# Variants of an antibody Fv against a bAvd-like domain-containing protein

Our target is a bAvd-like domain-containing protein from Bacteria candidate phyla.

Target sequence: MNNLDIPILQKTYELCKLFHQYSEKFPKKDRFTIGQRCENHILILLESVIYASKSAKDNKARLLFEISVKLDTLKILIRLLKEVKTIDLKQYAHLEECVFEIGKMLGGWIKFVH

Starting Fv, numbered sequentially along each chain: VH: EVQLVQSGAEVKKPGSSVKVSCKASGGSLSDFILSWVRQAPGQGLEWMGGIRPAFDTTNYAQKFQGRVTITADESTSTAYMELSSLRSEDTAVYYCARAPLEDPVFLDSWGQGTLVTVSS VL: NFMLTQPHSVSESPGKTVTISCTRSSGSIGDYNVYWYQQRPGSAPTTVIYRNTNRPSGVPDRFSGSIDSSSNSASLTISGLKTEDEADYYCQSDGDSETLIVFGGGTKLTVL

Predicted complex (target, then binder):
């Protein structure tokens, strides 16, 4: 199966790309501190989605909950980037839209494995 | 859009198994969840289980656990529901229905139904 | 597990309004979503309301859904009844650990 044919993985990968593009223009003080922390967090999110997709049913509920916590943390980090002006309001809106779509698909996945 | 076409009616004896197919056209199985719902004559709708084909993950109603097996073949865009140890009360129309990934309980498109008759 | 209870049948004259109730036996109905399906004889169900109040494309606006937290129930309201509305109507909501999806028992609507 092609991982990018799975909608939640595709959207998470798109978020990785979008954030990387924005990070190229971050102020130096942010790029290697809060910016790097946020980018590393997004990469861990992608890895976690892949890991959950390949795990046995008995483990999926716990793993998906852990992903939901990571997604909530990411929302806070993105808000921080906007508040300290590392990203502008348009960039913030685009990142939040991606996170929202990932959250909808994650919510459905959590419900299905209930 | 995505259409669900099911296999034809079947007549089965008690104790046997039936396998009903549901072919999706106009889309990929990995983009949605496929559920099976049955309806005995003159009765209501009863959810049996579903599959998320992209992750090969199933969820079965407890009533059918152990008797129902739901599978999917992405290469043919076809899902299957197999019900074993058939009894006369399993006589019903069996529907496949799809749900969006973000709302797995919303059955937004239905197959035409497959009548399975269990009689001696 | 819980149940969704619907009246067995309702009837009303063309042009009038009918309301079909769907009462959840446990858990707050406001914490879940409710879906309504129409089924004509010999046909598969089709959606008339999803996620409490939304109509799919093609469903007339005389179909509406609502939630009443005080009675722990959902309602399907059909105004301006037409003879073509004669069908069975099922509510459905999120299930529990025993079943992901629960349907109500169904309501036969007769338009006289």
């Amino acid at each position: 199966m092609n991982n990018l044919d799975i909608p939640i993985l595709q959207k998470t990968y798109e978020l990785c790309k979008l954030f990387h593009q924005y990070s190229e223009k971050f102020p130096k003080k942010d790029r290697f501190t809060i910016g790097q922390r946020c980018e590393n967090h997004i990469l861990i999110l992608l890895e976690s989605v892949i890991y959950a997709s390949k795990s046995a049913k008995d483990n999926k509920a716990r793993l998906l909950f852990e992903i939901s916590v990571k997604l909530d943390t990411l929302k806070i980090l993105i808000r921080l980037l906007k508040e300290v002006k590392t990203i502008d309001l348009k960039q913030y809106a685009h990142l939040e839209e991606c996170v929202f779509e990932i959250g909808k698909m994650l919510g459905g996945w959590i419900k299905f494995v209930h | 859009e995505v259409q669900l076409v099911q296999s034809g009616a079947e007549v089965k004896k008690p104790g046997s198994s039936v396998k009903v197919s549901c072919k999706a056209s106009g889309g990929s199985l990995s983009d949605f969840i496929l559920s099976w719902v049955r309806q005995a004559p003159g009765q209501g709708l009863e959810w049996m289980g579903g599959i998320r084909p992209a992750f090969d993950t199933t969820n079965y109603a407890q009533k059918f656990q152990g008797r129902v097996t739901i599978t999917a073949d992405e290469s043919t865009s076809t899902a299957y529901m197999e019900l074993s140890s058939l009894r006369s009360e399993d006589t019903a129309v069996y529907y496949c229905a799809r749900a969006p990934l973000e709302d797995p309980v919303f059955l937004d498109s239905w197959g035409q139904g497959t009548l399975v008759t269990v009689s001696s | 597990n819980f149940m969704l209870t619907q009246p067995h049948s309702v009837s009303e004259s063309p042009g009038k309004t009918v309301t079909i109730s769907c009462t959840r036996s446990s858990g707050s109905i406001g914490d879940y979503n409710v879906y309504w399906y129409q089924q004509r004889p010999g046909s598969a169900p089709t959606t008339v309301i999803y996620r409490n109040t939304n109509r799919p494309s093609g469903v007339p606006d005389r179909f509406s859904g609502s939630i009443d937290s005080s009675s722990n129930s959902a309602s399907l309201t059909i105004s301006g009844l037409k003879t073509e509305d004669e069908a069975d109507y099922y509510c459905q909501s999120d299930g529990d650990s025993e079943t992901l999806i629960v349907f109500g028992g169904g309501t036969k609507l007769t338009v006289l």

Every structure and binding effect we discuss is a computed prediction, and none is a measurement.

## VH Ser30Leu

We begin with VH Ser30Leu, in CDR-H1, and predicted affinity is higher. The serine only grazes target Asp5 and Pro7, whereas leucine rests against target Met1 and Asp5. A longer, nonpolar side chain probably covers this loop better. VH Phe55 also picks up target Ile8, although VH Thr58 loses its backbone hydrogen bond to target Lys57. This mutant becomes the working design, our basis for comparison.

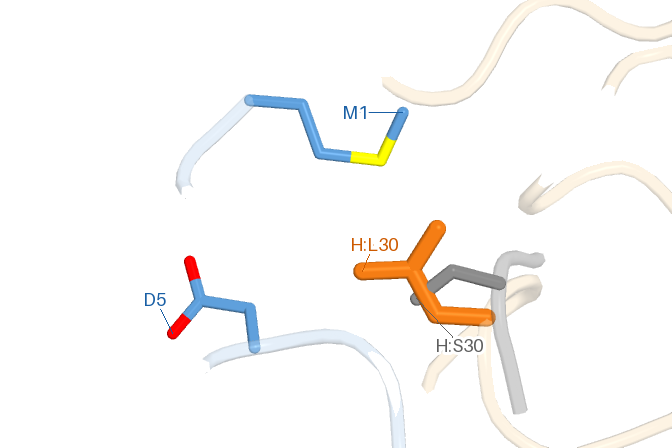
VH Ser30Leu, with the old side chain in gray, the new one in orange, and target Met1 and Asp5 in blue. The close-ups each come from a single predicted structure, whose polar contacts are dashed; some don't hold up in repeat predictions, and the text doesn't count them.

## VH Asp31Lys and Thr58Trp

This mutant pairs VH Asp31Lys in CDR-H1 with VH Thr58Trp in CDR-H2, and it ranks far lower. Beforehand, VH Asp31 lightly touches target Pro7, and VH Thr58 brushes target Lys57 and Phe112. Afterward, we have no reliable model of the complex. Either the reversed charge or the bulky ring could be responsible, and we keep neither edit.

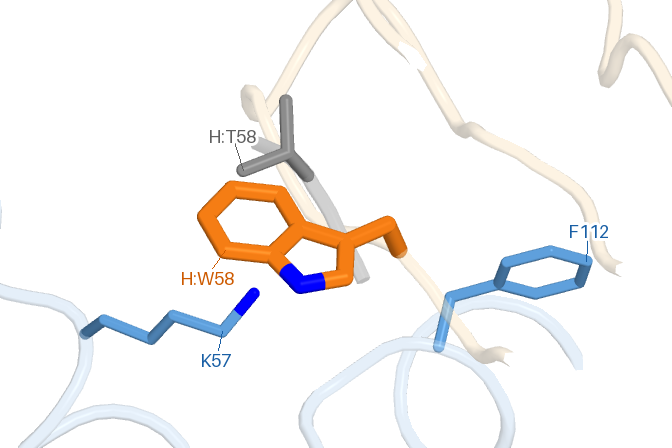
VH Thr58Trp with target Lys57 and Phe112.

## VH Arg52Ile

VH Arg52Ile, in CDR-H2, is predicted to be beneficial. Arginine and isoleucine alike lie against target Trp109 and Phe112, so what changes is the chemistry. Isoleucine plausibly suits these aromatic rings because it offers a nonpolar surface with no charge to bury. The backbone hydrogen bond from VH Thr58 to target Lys57 also returns. VH Ile52 joins Leu30 in the working design.

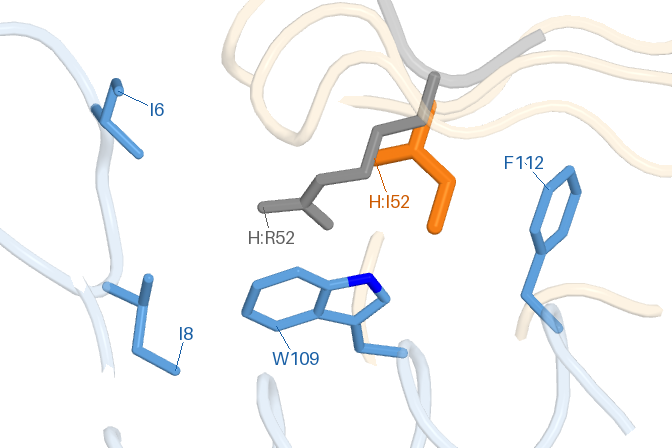
VH Arg52Ile among target Ile6, Ile8, Trp109 and Phe112.

## VH Leu30Met and Leu101Met

With VH Leu30Met and, in CDR-H3, VH Leu101Met, we get a poorer predicted binder. VH Met30 gives up leucine's packing and merely skims target Asp5 and Pro7. VH Met101 stays on target Pro7 but loses target Met105. Methionine is also nonpolar, so leucine's branched shape may matter, though we cannot divide the cost between the edits. Both leucines stay.

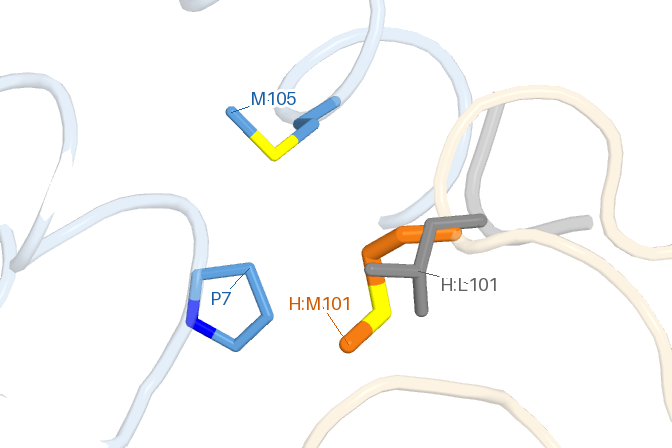
VH Leu101Met beside target Pro7 and Met105.

## VH Asp56Ser

Back in CDR-H2, VH Asp56Ser is predicted to be neutral. The aspartate only just reaches target Lys60, and serine makes no lasting contact with the target. Despite the nearby positive charge, this acid seems to contribute little. The working design is unchanged.

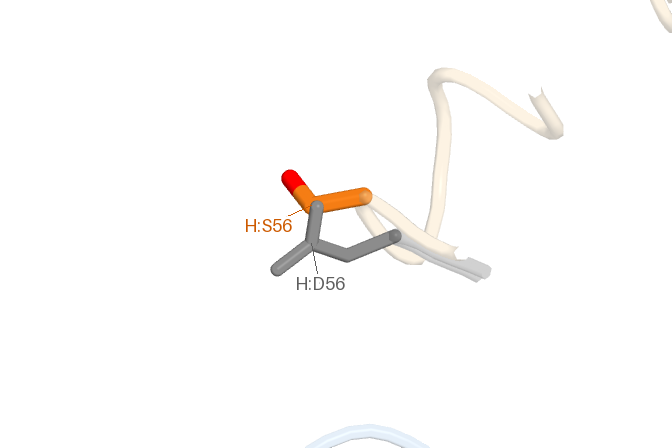
VH Asp56Ser, with no target residue close enough to be drawn.

## VH Phe55Trp and Thr57Leu

Now we combine VH Phe55Trp and Thr57Leu, both in CDR-H2, and predicted affinity is lower. VH Phe55 sits against target Ile6, Ile8 and Trp109, and tryptophan trades Ile6 for target Ser53. VH Leu57 keeps threonine's contacts with target Lys60 and Phe112 and adds target Val113. Notice that extra nonpolar contact does not guarantee a gain. The contacts alone don't identify the costly edit, and both are dropped.

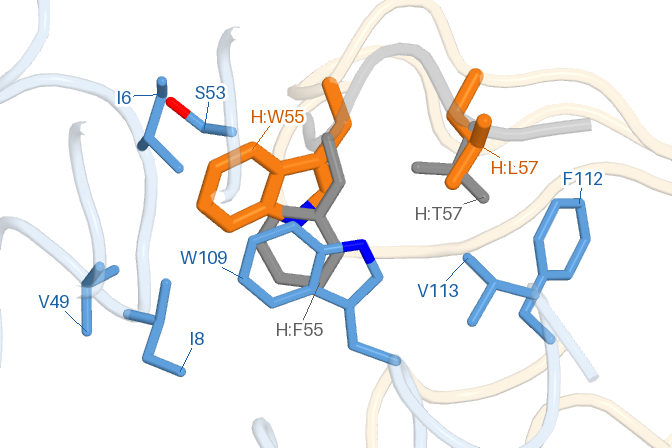
VH Phe55Trp and Thr57Leu with target residues including Ile6, Ile8, Ser53, Trp109, Phe112 and Val113.

## VH Leu30Lys

The VH Leu30Lys mutant ranks lower. Lysine still lies against target Met1 but loses target Asp5, forming no salt bridge despite the opposite charges. Other contacts shift too. VH Phe55 gains a backbone hydrogen bond to target Lys60 while leaving target Ile6 and Ile8, and VH Thr57 comes off target Phe112. The lost packing probably outweighs the new bond, and we retain leucine.

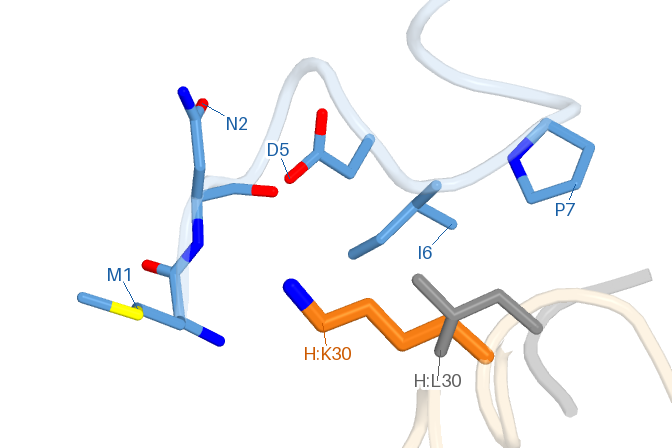
VH Leu30Lys near target Met1, Asn2, Asp5, Ile6 and Pro7.

## VH Gly50Asn

VH Gly50Asn, in CDR-H2, is predicted to be strongly deleterious. Glycine makes only glancing contact with target Phe112, and the asparagine mutant cannot be placed on the target with confidence. A side chain here may crowd the space around that ring, but we have no new contacts to check this against. Glycine stays.

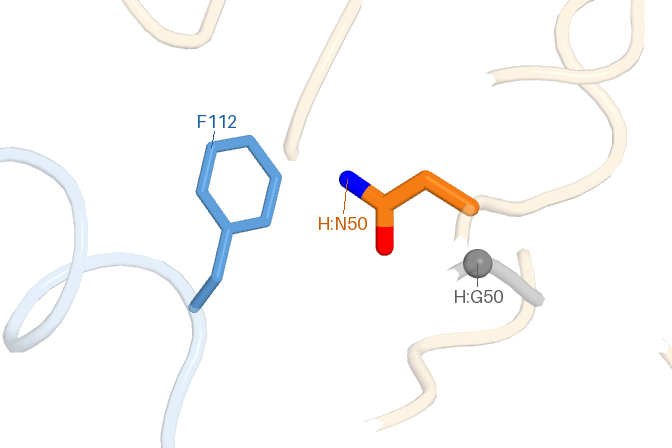
VH Gly50Asn next to target Phe112.

## VH Phe55Trp

On its own, VH Phe55Trp leaves predicted affinity about the same. The larger ring keeps target Trp109 and exchanges target Ile6 and Ile8 for Ser53, apparently an even trade. That points to VH Thr57Leu as the liability in the earlier pair, at least alongside tryptophan. The working design keeps phenylalanine.

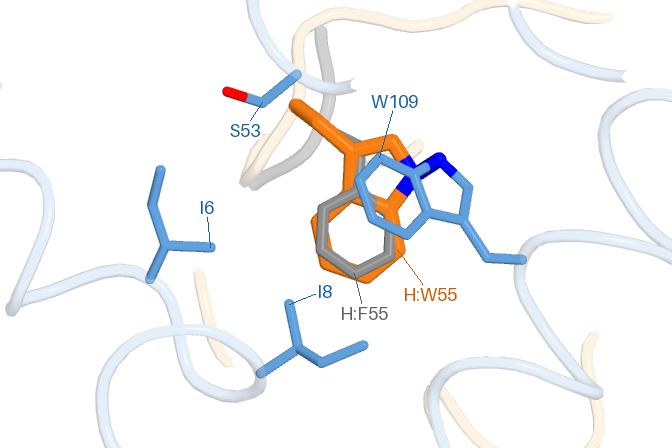
VH Phe55Trp with target Ile6, Ile8, Ser53 and Trp109.

## VH Thr57Asp and Glu102Asp

Together, VH Thr57Asp in CDR-H2 and VH Glu102Asp in CDR-H3 give a better predicted binder. Where threonine simply rests against target Lys60 and Phe112, VH Asp57 forms a salt bridge with Lys60 and a hydrogen bond to target Trp109. VH Asp102 preserves glutamate's packing against target Lys104 and adds a salt bridge to it.

Short acidic side chains seem well placed to meet these lysines on the target's helices, but neither edit can take the credit alone. Both enter the working design.

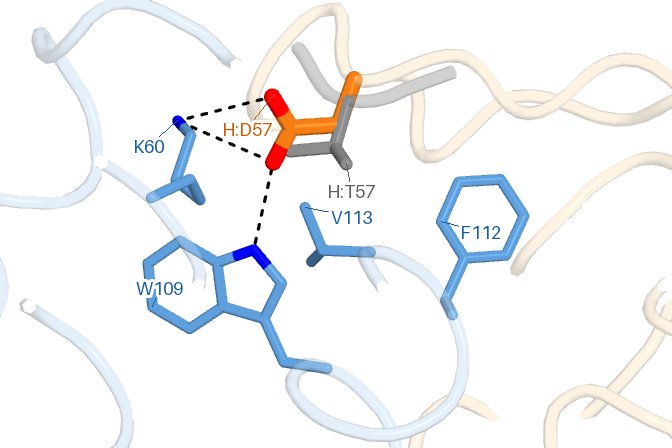
VH Thr57Asp among target Lys60, Trp109, Phe112 and Val113.

## VH Phe55Ile and Val105Ile

For VH Phe55Ile with VH Val105Ile, predicted affinity is lower. VH Ile55 meets target Ile6, Ser53 and Trp109, just as phenylalanine now does. At VH position 105, in CDR-H3, either residue only brushes target Lys111. These unchanged partners don't explain the result. A broad aromatic ring may fill the site at VH 55 better, but the pair doesn't isolate that effect. We carry neither edit forward.

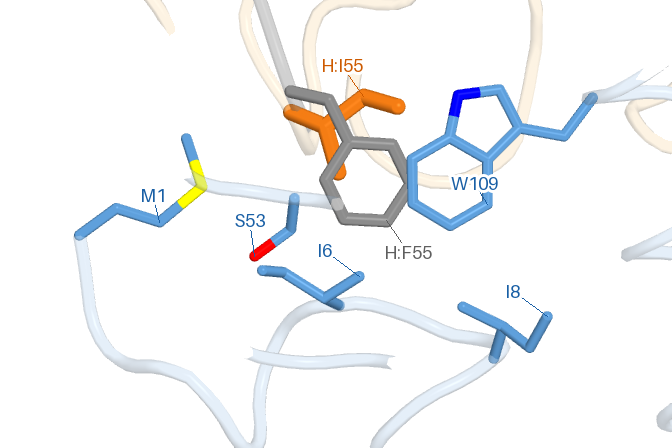
VH Phe55Ile with target Met1, Ile6, Ile8, Ser53 and Trp109.

## VH Gly50Met

VH Gly50Met makes a poorer predicted binder. Methionine presses against target Phe112, which glycine scarcely reaches, and VH Asp57 gains contact with that ring too. But VL Leu100 loses its hold on the same ring, VH Asp57 loses its hydrogen bond to target Trp109, and VH Asp102 loses its salt bridge to target Lys104. The added side chain appears to fit only by disturbing the surrounding interface, so we keep glycine.

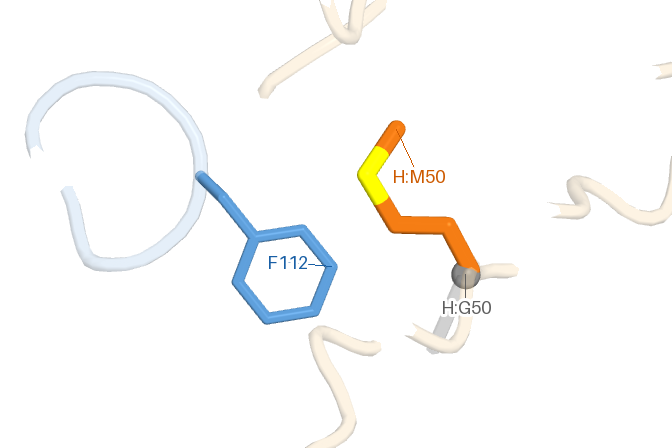
VH Gly50Met beside target Phe112.

## VH Gly50Val

With VH Gly50Val, the design ranks far lower. In place of glycine's light touch on target Phe112, we get no dependable bound structure. Valine is smaller than methionine, so size cannot be the whole explanation. Branching close to the backbone may be harder to accommodate than a flexible chain. The edit is set aside.

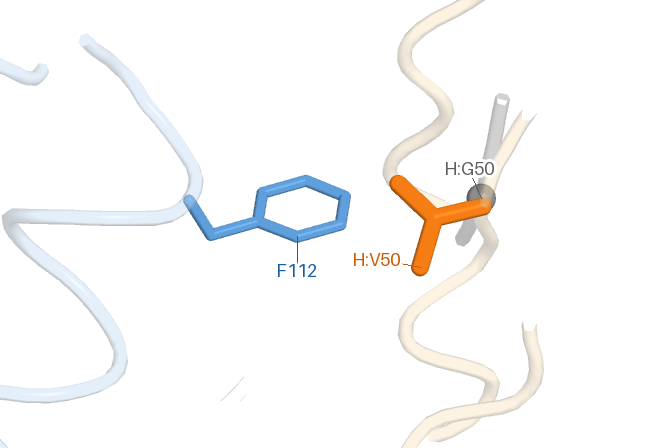
VH Gly50Val and target Phe112.

## VH Gly50Pro and Asp102Ile

Combining VH Gly50Pro with VH Asp102Ile is predicted to be highly deleterious. The modelled complex is too uncertain for us to read contacts. Chemically, proline could distort the backbone near target Phe112, and isoleucine cannot reproduce aspartate's salt bridge to target Lys104. The other VH Gly50 mutants make proline a reasonable suspect, without proving it. Neither edit is kept.

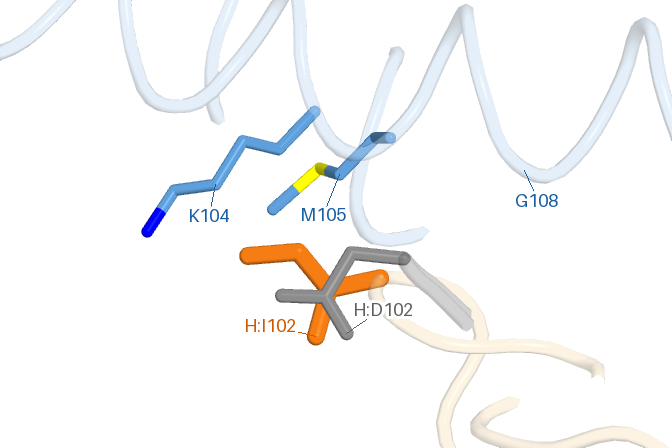
VH Asp102Ile near target Lys104, Met105 and Gly108.

## VH Gly50Lys

For VH Gly50Lys, predicted affinity is far lower. Once again, no trustworthy binding arrangement emerges. Lysine is flexible like methionine, but it would bring a charge into the apparently tight space between glycine and target Phe112, which may explain its larger penalty. Glycine remains.

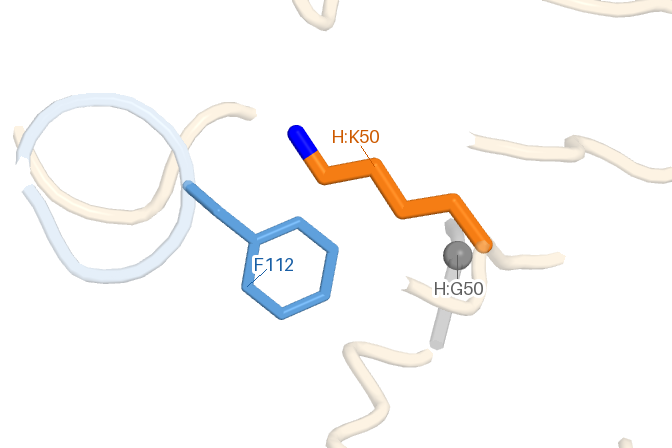
VH Gly50Lys alongside target Phe112.

## VH Ala54Val

VH Ala54Val, in CDR-H2, ranks lower. Alanine and valine each sit against target Ile6, and in the mutant VH Asp57 also meets target Phe112. Those contacts offer no clear reason for the loss, although valine's branching might strain the loop. We stay with alanine.

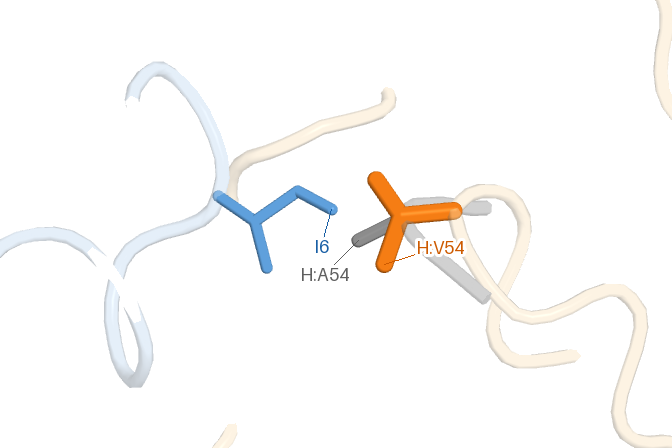
VH Ala54Val next to target Ile6.

## VH Asp102Tyr

The VH Asp102Tyr mutant ranks about level with the working design. Tyrosine still lies against target Lys104, but the salt bridge is gone. Either that bridge contributes little, or the ring compensates by covering the lysine's hydrocarbon chain. Aspartate is retained.

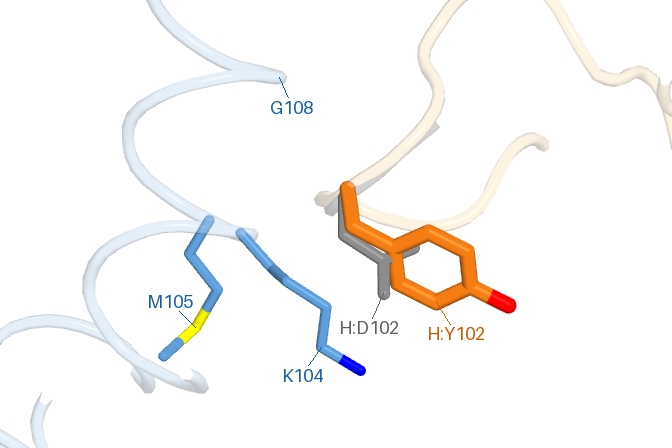
VH Asp102Tyr with target Lys104, Met105 and Gly108.

## VH Ser30Leu, Arg52Ile, Thr57Asp and Glu102Asp together

The best design of the series carries these four edits, with VL unchanged. It ranks far higher than the starting Fv, and its interface is predicted with confidence.

Final sequence: VH: EVQLVQSGAEVKKPGSSVKVSCKASGGSLLDFILSWVRQAPGQGLEWMGGIIPAFDDTNYAQKFQGRVTITADESTSTAYMELSSLRSEDTAVYYCARAPLDDPVFLDSWGQGTLVTVSS VL: NFMLTQPHSVSESPGKTVTISCTRSSGSIGDYNVYWYQQRPGSAPTTVIYRNTNRPSGVPDRFSGSIDSSSNSASLTISGLKTEDEADYYCQSDGDSETLIVFGGGTKLTVL

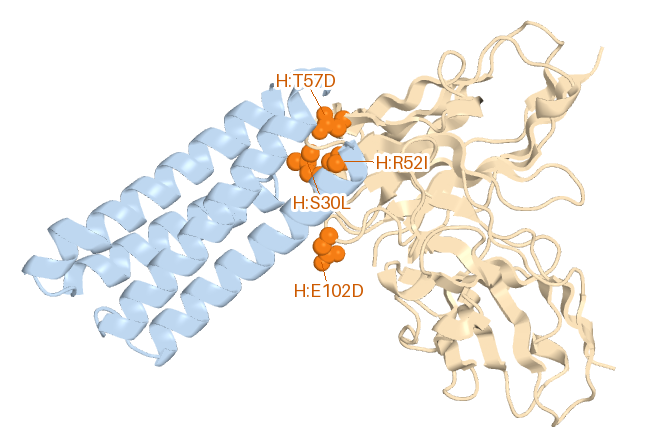
The whole final complex, with the target in pale blue, the binder in pale orange, and the side chains that differ from the start as orange spheres.

So what does this target want from a binder? The predictions favor nonpolar packing around target Trp109 and Phe112. VH Ile52 touches both rings and is preferred to arginine. VH Ile33, VH Pro104 and VL Leu100 gather around target Phe112, and VH Asn59 hydrogen-bonds to its backbone.

Along the target's N-terminal loop, they favor leucine at VH 30 and a small alanine at VH 54, with VH Leu101 spanning target Pro7 and Met105. An aromatic ring appears to suit VH 55, where phenylalanine and tryptophan fare similarly.

The target's lysines call for polar partners. Aspartates at VH 57 and 102 are favored as a pair, facing target Lys60 and Lys104, though tyrosine serves about as well at VH 102. VL Asp94 forms a salt bridge with target Lys111, and VH Thr58 makes a backbone hydrogen bond to target Lys57.

The predictions argue against lysine at VH 30, valine at VH 54 and probably leucine at VH 57. Above all, they favor keeping glycine at VH 50, where every mutant carrying a replacement ranks lower.